The target is archaeal elongation factor 1-beta.

Target sequence: MVLLRVLPESVDIDLESLKNDITEKIKDLCKINSVNEEEIGFGLKALMFQVIVPDEEGKIDRVEGAISSVKNVSQVDTRDISLI

Starting minibinder: PAAHAHVDHPMSPTGRRIMMLLAQEMRRRAKRMPPAMARRVRRVIADWMPNPYVSVPDFIEDLEEAMQ

In silico complex, binder last:
Amino acid sequence: MVLLRVLPESVDIDLESLKNDITEKIKDLCKINSVNEEEIGFGLKALMFQVIVPDEEGKIDRVEGAISSVKNVSQVDTRDISLI
Amino acid sequence: PAAHAHVDHPMSPTGRRIMMLLAQEMRRRAKRMPPAMARRVRRVIADWMPNPYVSVPDFIEDLEEAMQ
């Protein structure tokens, strides 16, 4: 199970639209367990995707790349890589 | 050389990105701030941006104080 933190390009980006765009991009690559918002400050929030990624070489990199290619994504940070 | 420079950083490269995004937002807001407040906010940004020891909570606290 993998936790992905996604930062928008700016504070005024619509996070619901961003979430939908990311979900569409990765739904064929992994299973999405949950999506939550993390409040950072001054209106800046991050999207926290909890996903199950197949234990295949390079799959996590493909998920990260897909999210990074979405419009209005400035950074993707991957945490807690678990082998199942 | 200061031994304290080897203390663990509380922030990842993601923390640096967060600071850049907050600075961007505060620069946008500064256009509509009173001049004295805008100067304080810009000073906080100028002090933190070159700092190799990143702390998002401290940066936010300093920004909040500048807006008092």

All structures and shifts in binding described here are computed, and none has been checked by experiment.

## E25→L and E64→I

What would you expect E25→L plus E64→I to do to binding, if anything?

Prediction: Probably weaken it greatly. In the starting binder, E25 on helix 1 rests against target V11, and E64 on helix 3 against target F42. The mutant cannot be placed reliably on the target, so the cause is unclear. The starting design remains the template, the best design so far and the base for the next mutant.

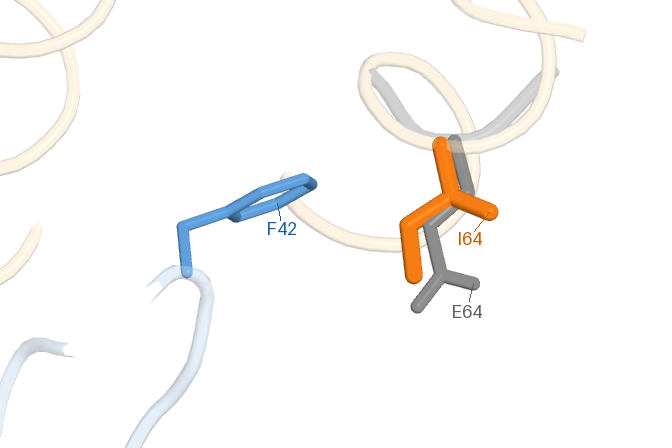
E64→I near target F42, with the mutant overlaid on the earlier pose (old side chain gray, new orange, target blue). These views use one predicted model apiece and draw its polar contacts as dashes; the discussion ignores those that don't recur across predictions.

## L21→I and D62→A

Would a mutant with L21→I and D62→A bind less well than the template?

Prediction: No, it would bind better. On helix 1, L21 touches target L7, E9 and L44, while I21 keeps L44 and trades the others for S10. Isoleucine branches closer to the backbone and may fit better here. Position 62 on helix 3 makes no lasting contact either way, though losing a negative charge could help against an acidic target. Both changes enter the template, their effects unseparated.

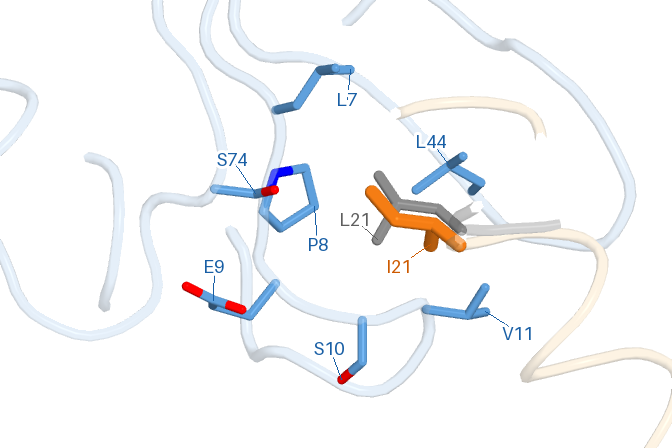
L21→I among target L7, E9, S10 and L44.

## W48→F and P52→E

Might W48→F with P52→E be expected to bind more poorly?

Prediction: No, binding should be similar. Neither position 48 on helix 2 nor 52 in a loop engages the target steadily, before or after. Elsewhere, binder T14 gains a hydrogen bond to target D77, and binder R17 loses touch with target S74. The template stands.

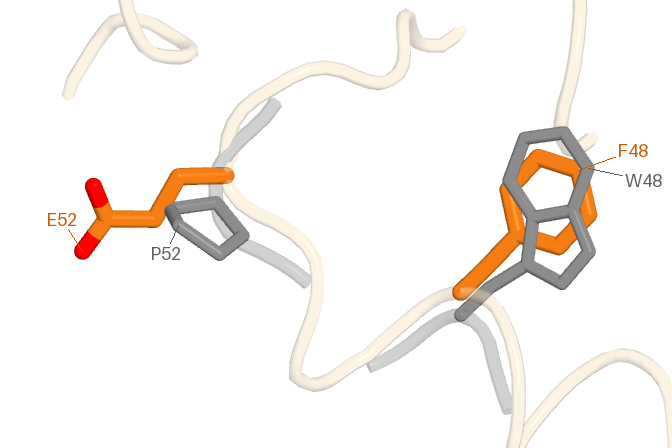
W48→F and P52→E, with no target residue near enough to show.

## T14→R

Would T14→R help or hurt the interaction?

Prediction: Help, a great deal. In the template, T14 on helix 1 only grazes target R5, L7, Q75 and D77. The longer arginine forms a salt bridge with target E38 and lies against R5. That pairing and packing probably outweigh the repulsion between the two arginines. R14 joins the template.

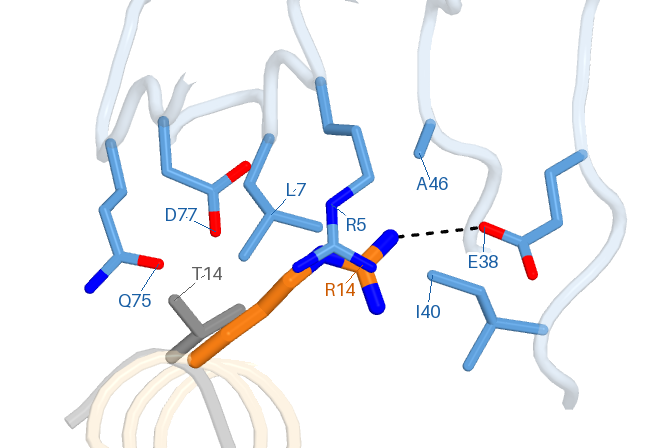
T14→R with target residues including R5, E38 and D77.

## P13→R and R14→E

Is P13→R plus R14→E bad news for binding?

Prediction: Yes, binding suffers badly. Position 13 on helix 1 just brushes target Q75 as either residue. Binder E14 gives up the bridge to target E38 and forms others with R5 and R79, but sits near the negative D77. The lost bridge and new repulsion may outweigh those gains, although R13 could contribute. Neither change is kept.

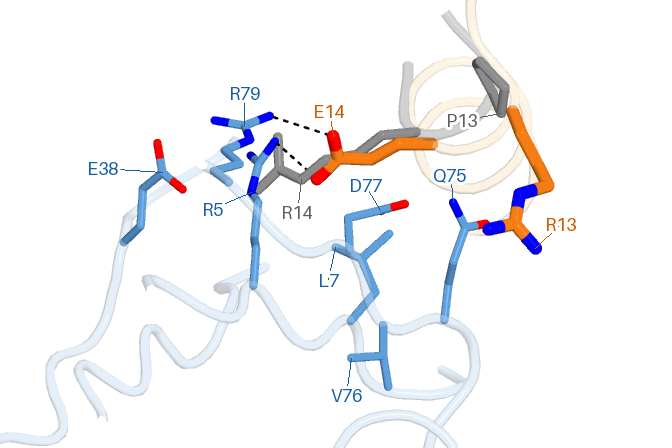
R14→E and P13→R near target R5, E38, Q75, D77 and R79.

## R17→L

What, if anything, should R17→L do to binding strength?

Prediction: Probably reduce it sharply. R17 on helix 1 lies across target L7, S74 and Q75, and the mutant has no dependable bound structure. Leucine may be too short and nonpolar for this partly polar patch. R17 stays.

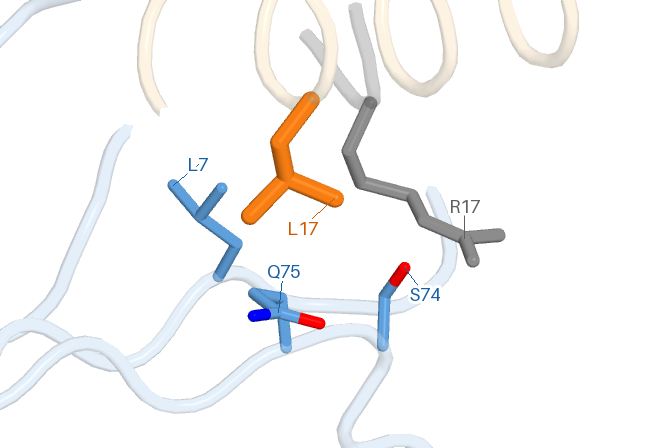
R17→L beside target L7, S74 and Q75.

## R29→E and L63→I

Would R29→E with L63→I bind less well than the template?

Prediction: Yes, much less well. R29 on helix 1 and L63 on helix 3 both press against target F42, and R29 also hydrogen-bonds to its backbone. Glutamate's side chain cannot donate such a bond, which may matter, but the changes come together and the mutant's placement is uncertain. Both are dropped.

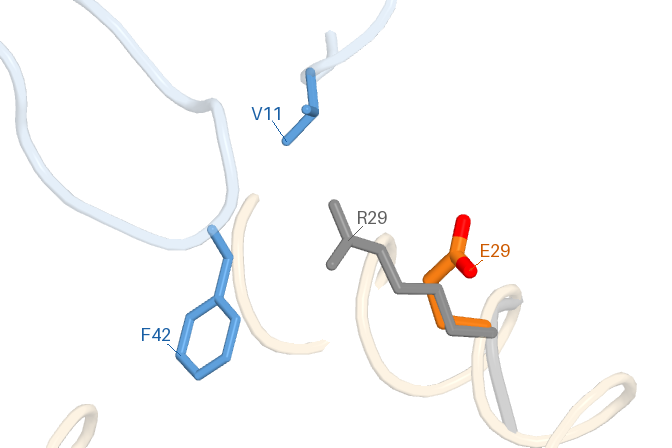
R29→E near target V11 and F42, overlaid on the template's pose.

## H4→N

Might the H4→N mutant bind more poorly?

Prediction: No, it should bind about as well. This binder loop position has no stable target contact as histidine or asparagine, so there is probably little to gain or lose. The template keeps H4.

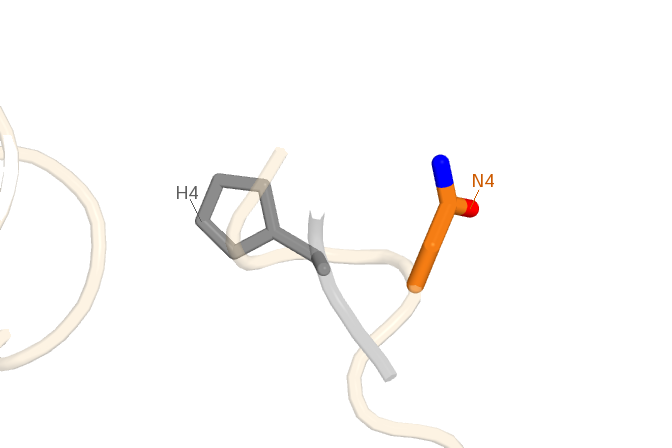
H4→N, with no target residue in range.

## I18→Y and I21→V

Would I18→Y and I21→V together help or hurt?

Prediction: Hurt, severely. On helix 1, I18 sits against target L7 and I40, and I21 against S10 and L44. Tyrosine might crowd the first patch and valine might underfill the second, but the mutant yields no trustworthy pose to check either idea. Both isoleucines stay.

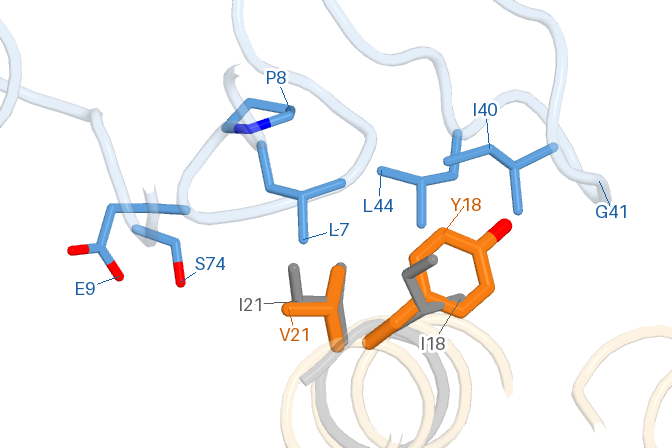
I18→Y and I21→V overlaid on the template's pose, near target L7, I40 and L44.

## N51→D

Honestly, is N51→D bad news for binding?

Prediction: No, it's neutral news. The change adds a negative charge to a binder loop, where neither residue holds a contact with the target. N51 is retained.

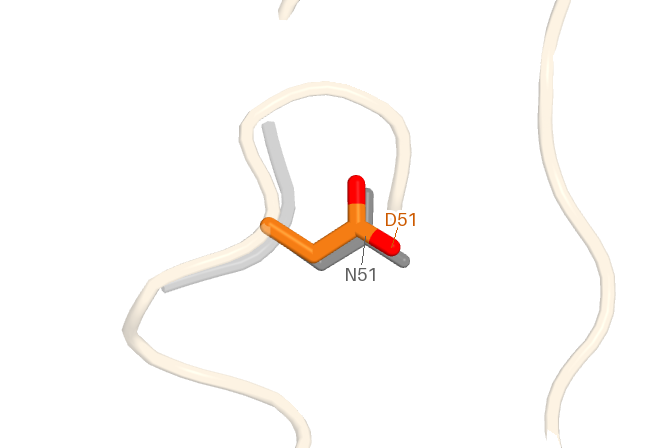
N51→D, with no target residue close enough to draw.

## R14→T and E64→R

How would you expect R14→T plus E64→R to affect binding, if at all?

Prediction: Probably weaken it a lot. Binder T14 still touches target R5 and hydrogen-bonds to Q75 and D77, but the E38 salt bridge is gone. On helix 3, position 64 still meets target F42, while M67 loses it. The earlier gain from T14→R suggests that the reversal is costly, though R64 may share the blame. The template is unchanged.

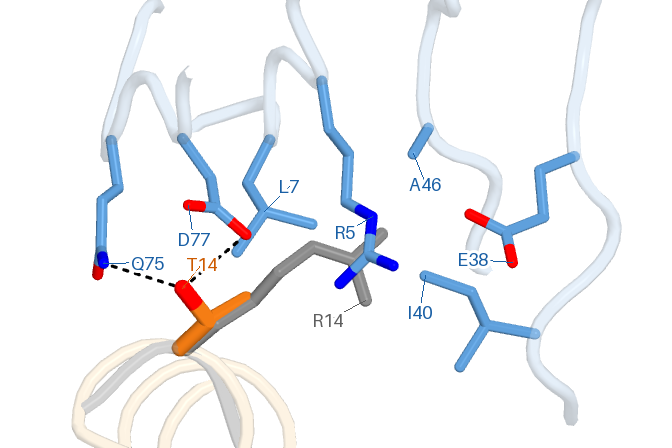
R14→T near target R5, E38, Q75 and D77.

## R29→F and M67→W

Would a mutant carrying R29→F and M67→W bind less well?

Prediction: Yes, far less well. Binder R29 and M67 both contact target F42, and the mutant finds no convincing position on the target. Phenylalanine cannot replace arginine's hydrogen bond to the backbone, and rigid rings may fit around F42 less easily than flexible chains. Neither change is adopted.

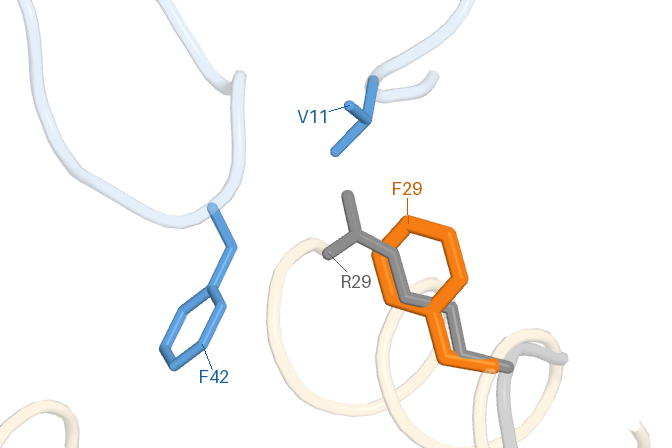
R29→F beside target V11 and F42, superimposed on the template's pose.

## P13→S and L63→W

Should we expect poorer binding from P13→S with L63→W?

Prediction: Yes, much poorer. Binder position 13 still skims target Q75, and 63 still leans on target F42, so the contacts do not explain the drop. Tryptophan's bulk is one possibility, but it is not tested alone. Both changes are left behind.

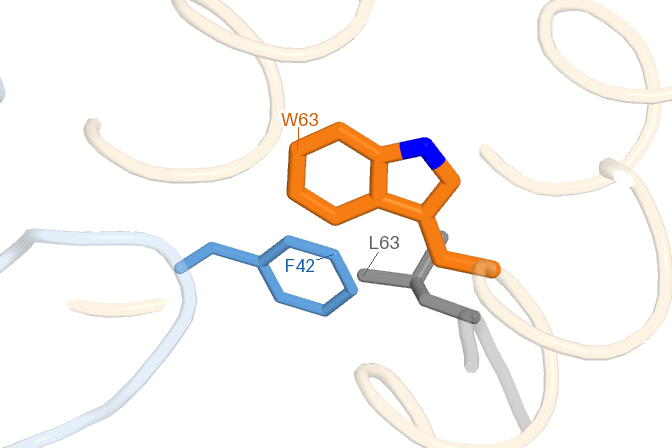
L63→W next to target F42.

## P13→Q

Does P13→Q help or hurt the interaction?

Prediction: Neither, really. Like proline, glutamine makes only glancing contact with target Q75. This tolerance hints that R14→E and L63→W drive the losses in the earlier pairs, though those put different residues at position 13. P13 stays.

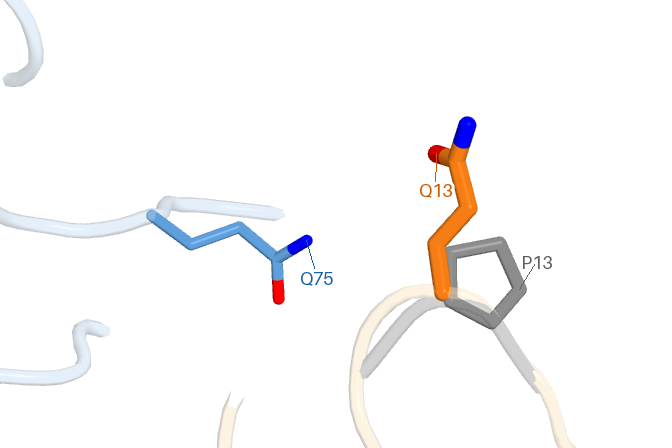
P13→Q next to target Q75.

## M26→I

Is M26→I bad news for binding?

Prediction: No, binding holds about steady. Both residues touch target F42 from helix 1, suggesting that either medium-sized hydrophobic side chain serves here. The template keeps M26.

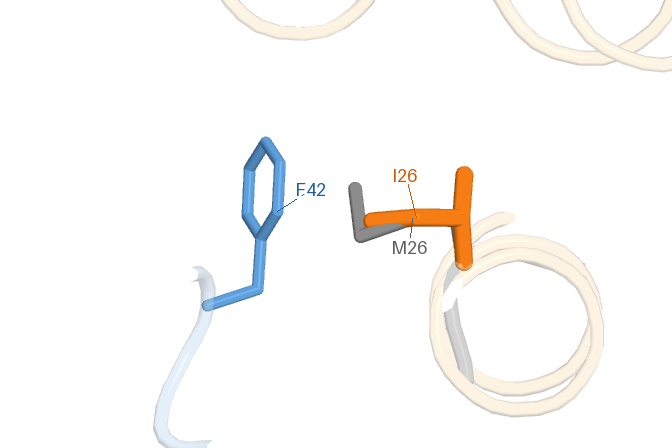
M26→I beside target F42.

## E25→N

What would you expect from E25→N, if anything?

Prediction: Probably much weaker binding. N25 keeps the contact with target V11 and adds a hydrogen bond to the backbone of target F42, while binder R28 gains a salt bridge to target D12. However, binder L22 and R29 both stop packing against F42. The new polar contacts apparently fail to make up for that loss, and E25 stays.

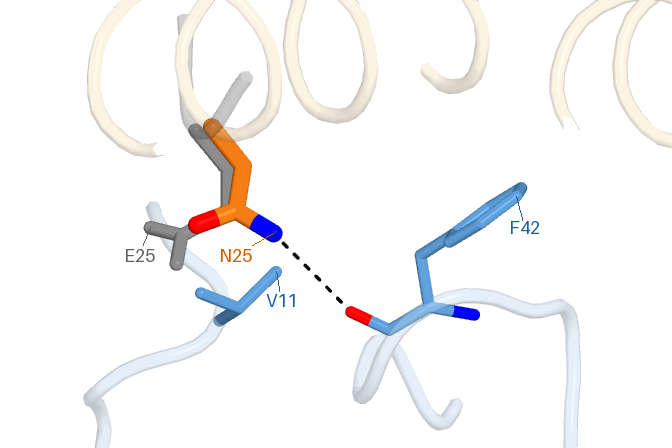
E25→N with target V11 and F42.

## What this target wants

The best design carries L21→I, D62→A and T14→R, and is predicted to bind far better than the starting one.

Final sequence: PAAHAHVDHPMSPRGRRIMMILAQEMRRRAKRMPPAMARRVRRVIADWMPNPYVSVPDFIEALEEAMQ

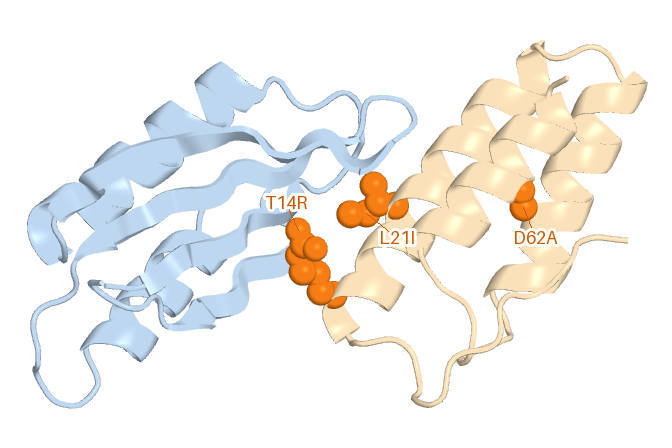
The final complex, with the target pale blue, the binder pale orange and side chains that differ from the start as orange spheres.

The predictions favor an interface carried by binder helix 1 and supported by helix 3. At position 14 they prefer arginine, which reaches target E38, and at 17 they prefer arginine to leucine against target L7, S74 and Q75. In the middle, the best model uses aliphatic side chains, binder I18, I21 and L22, to cover target L7, I40 and L44.

Target F42 appears to be the hub, surrounded by binder L22, M26, R29, I60, L63, E64 and M67. Here the predictions favor keeping medium-sized hydrophobic residues, with methionine or isoleucine at 26, along with R29 for its backbone hydrogen bond and nearby E25 against target V11.

They argue against trading F42 packing for extra polar contacts. Mutants with new aromatic rings at binder 18, 29, 63 or 67, or with E64 replaced, also fare poorly, although each of those changes comes in a pair. Away from the interface, the changes at 4, 48, 51 and 52 make little predicted difference.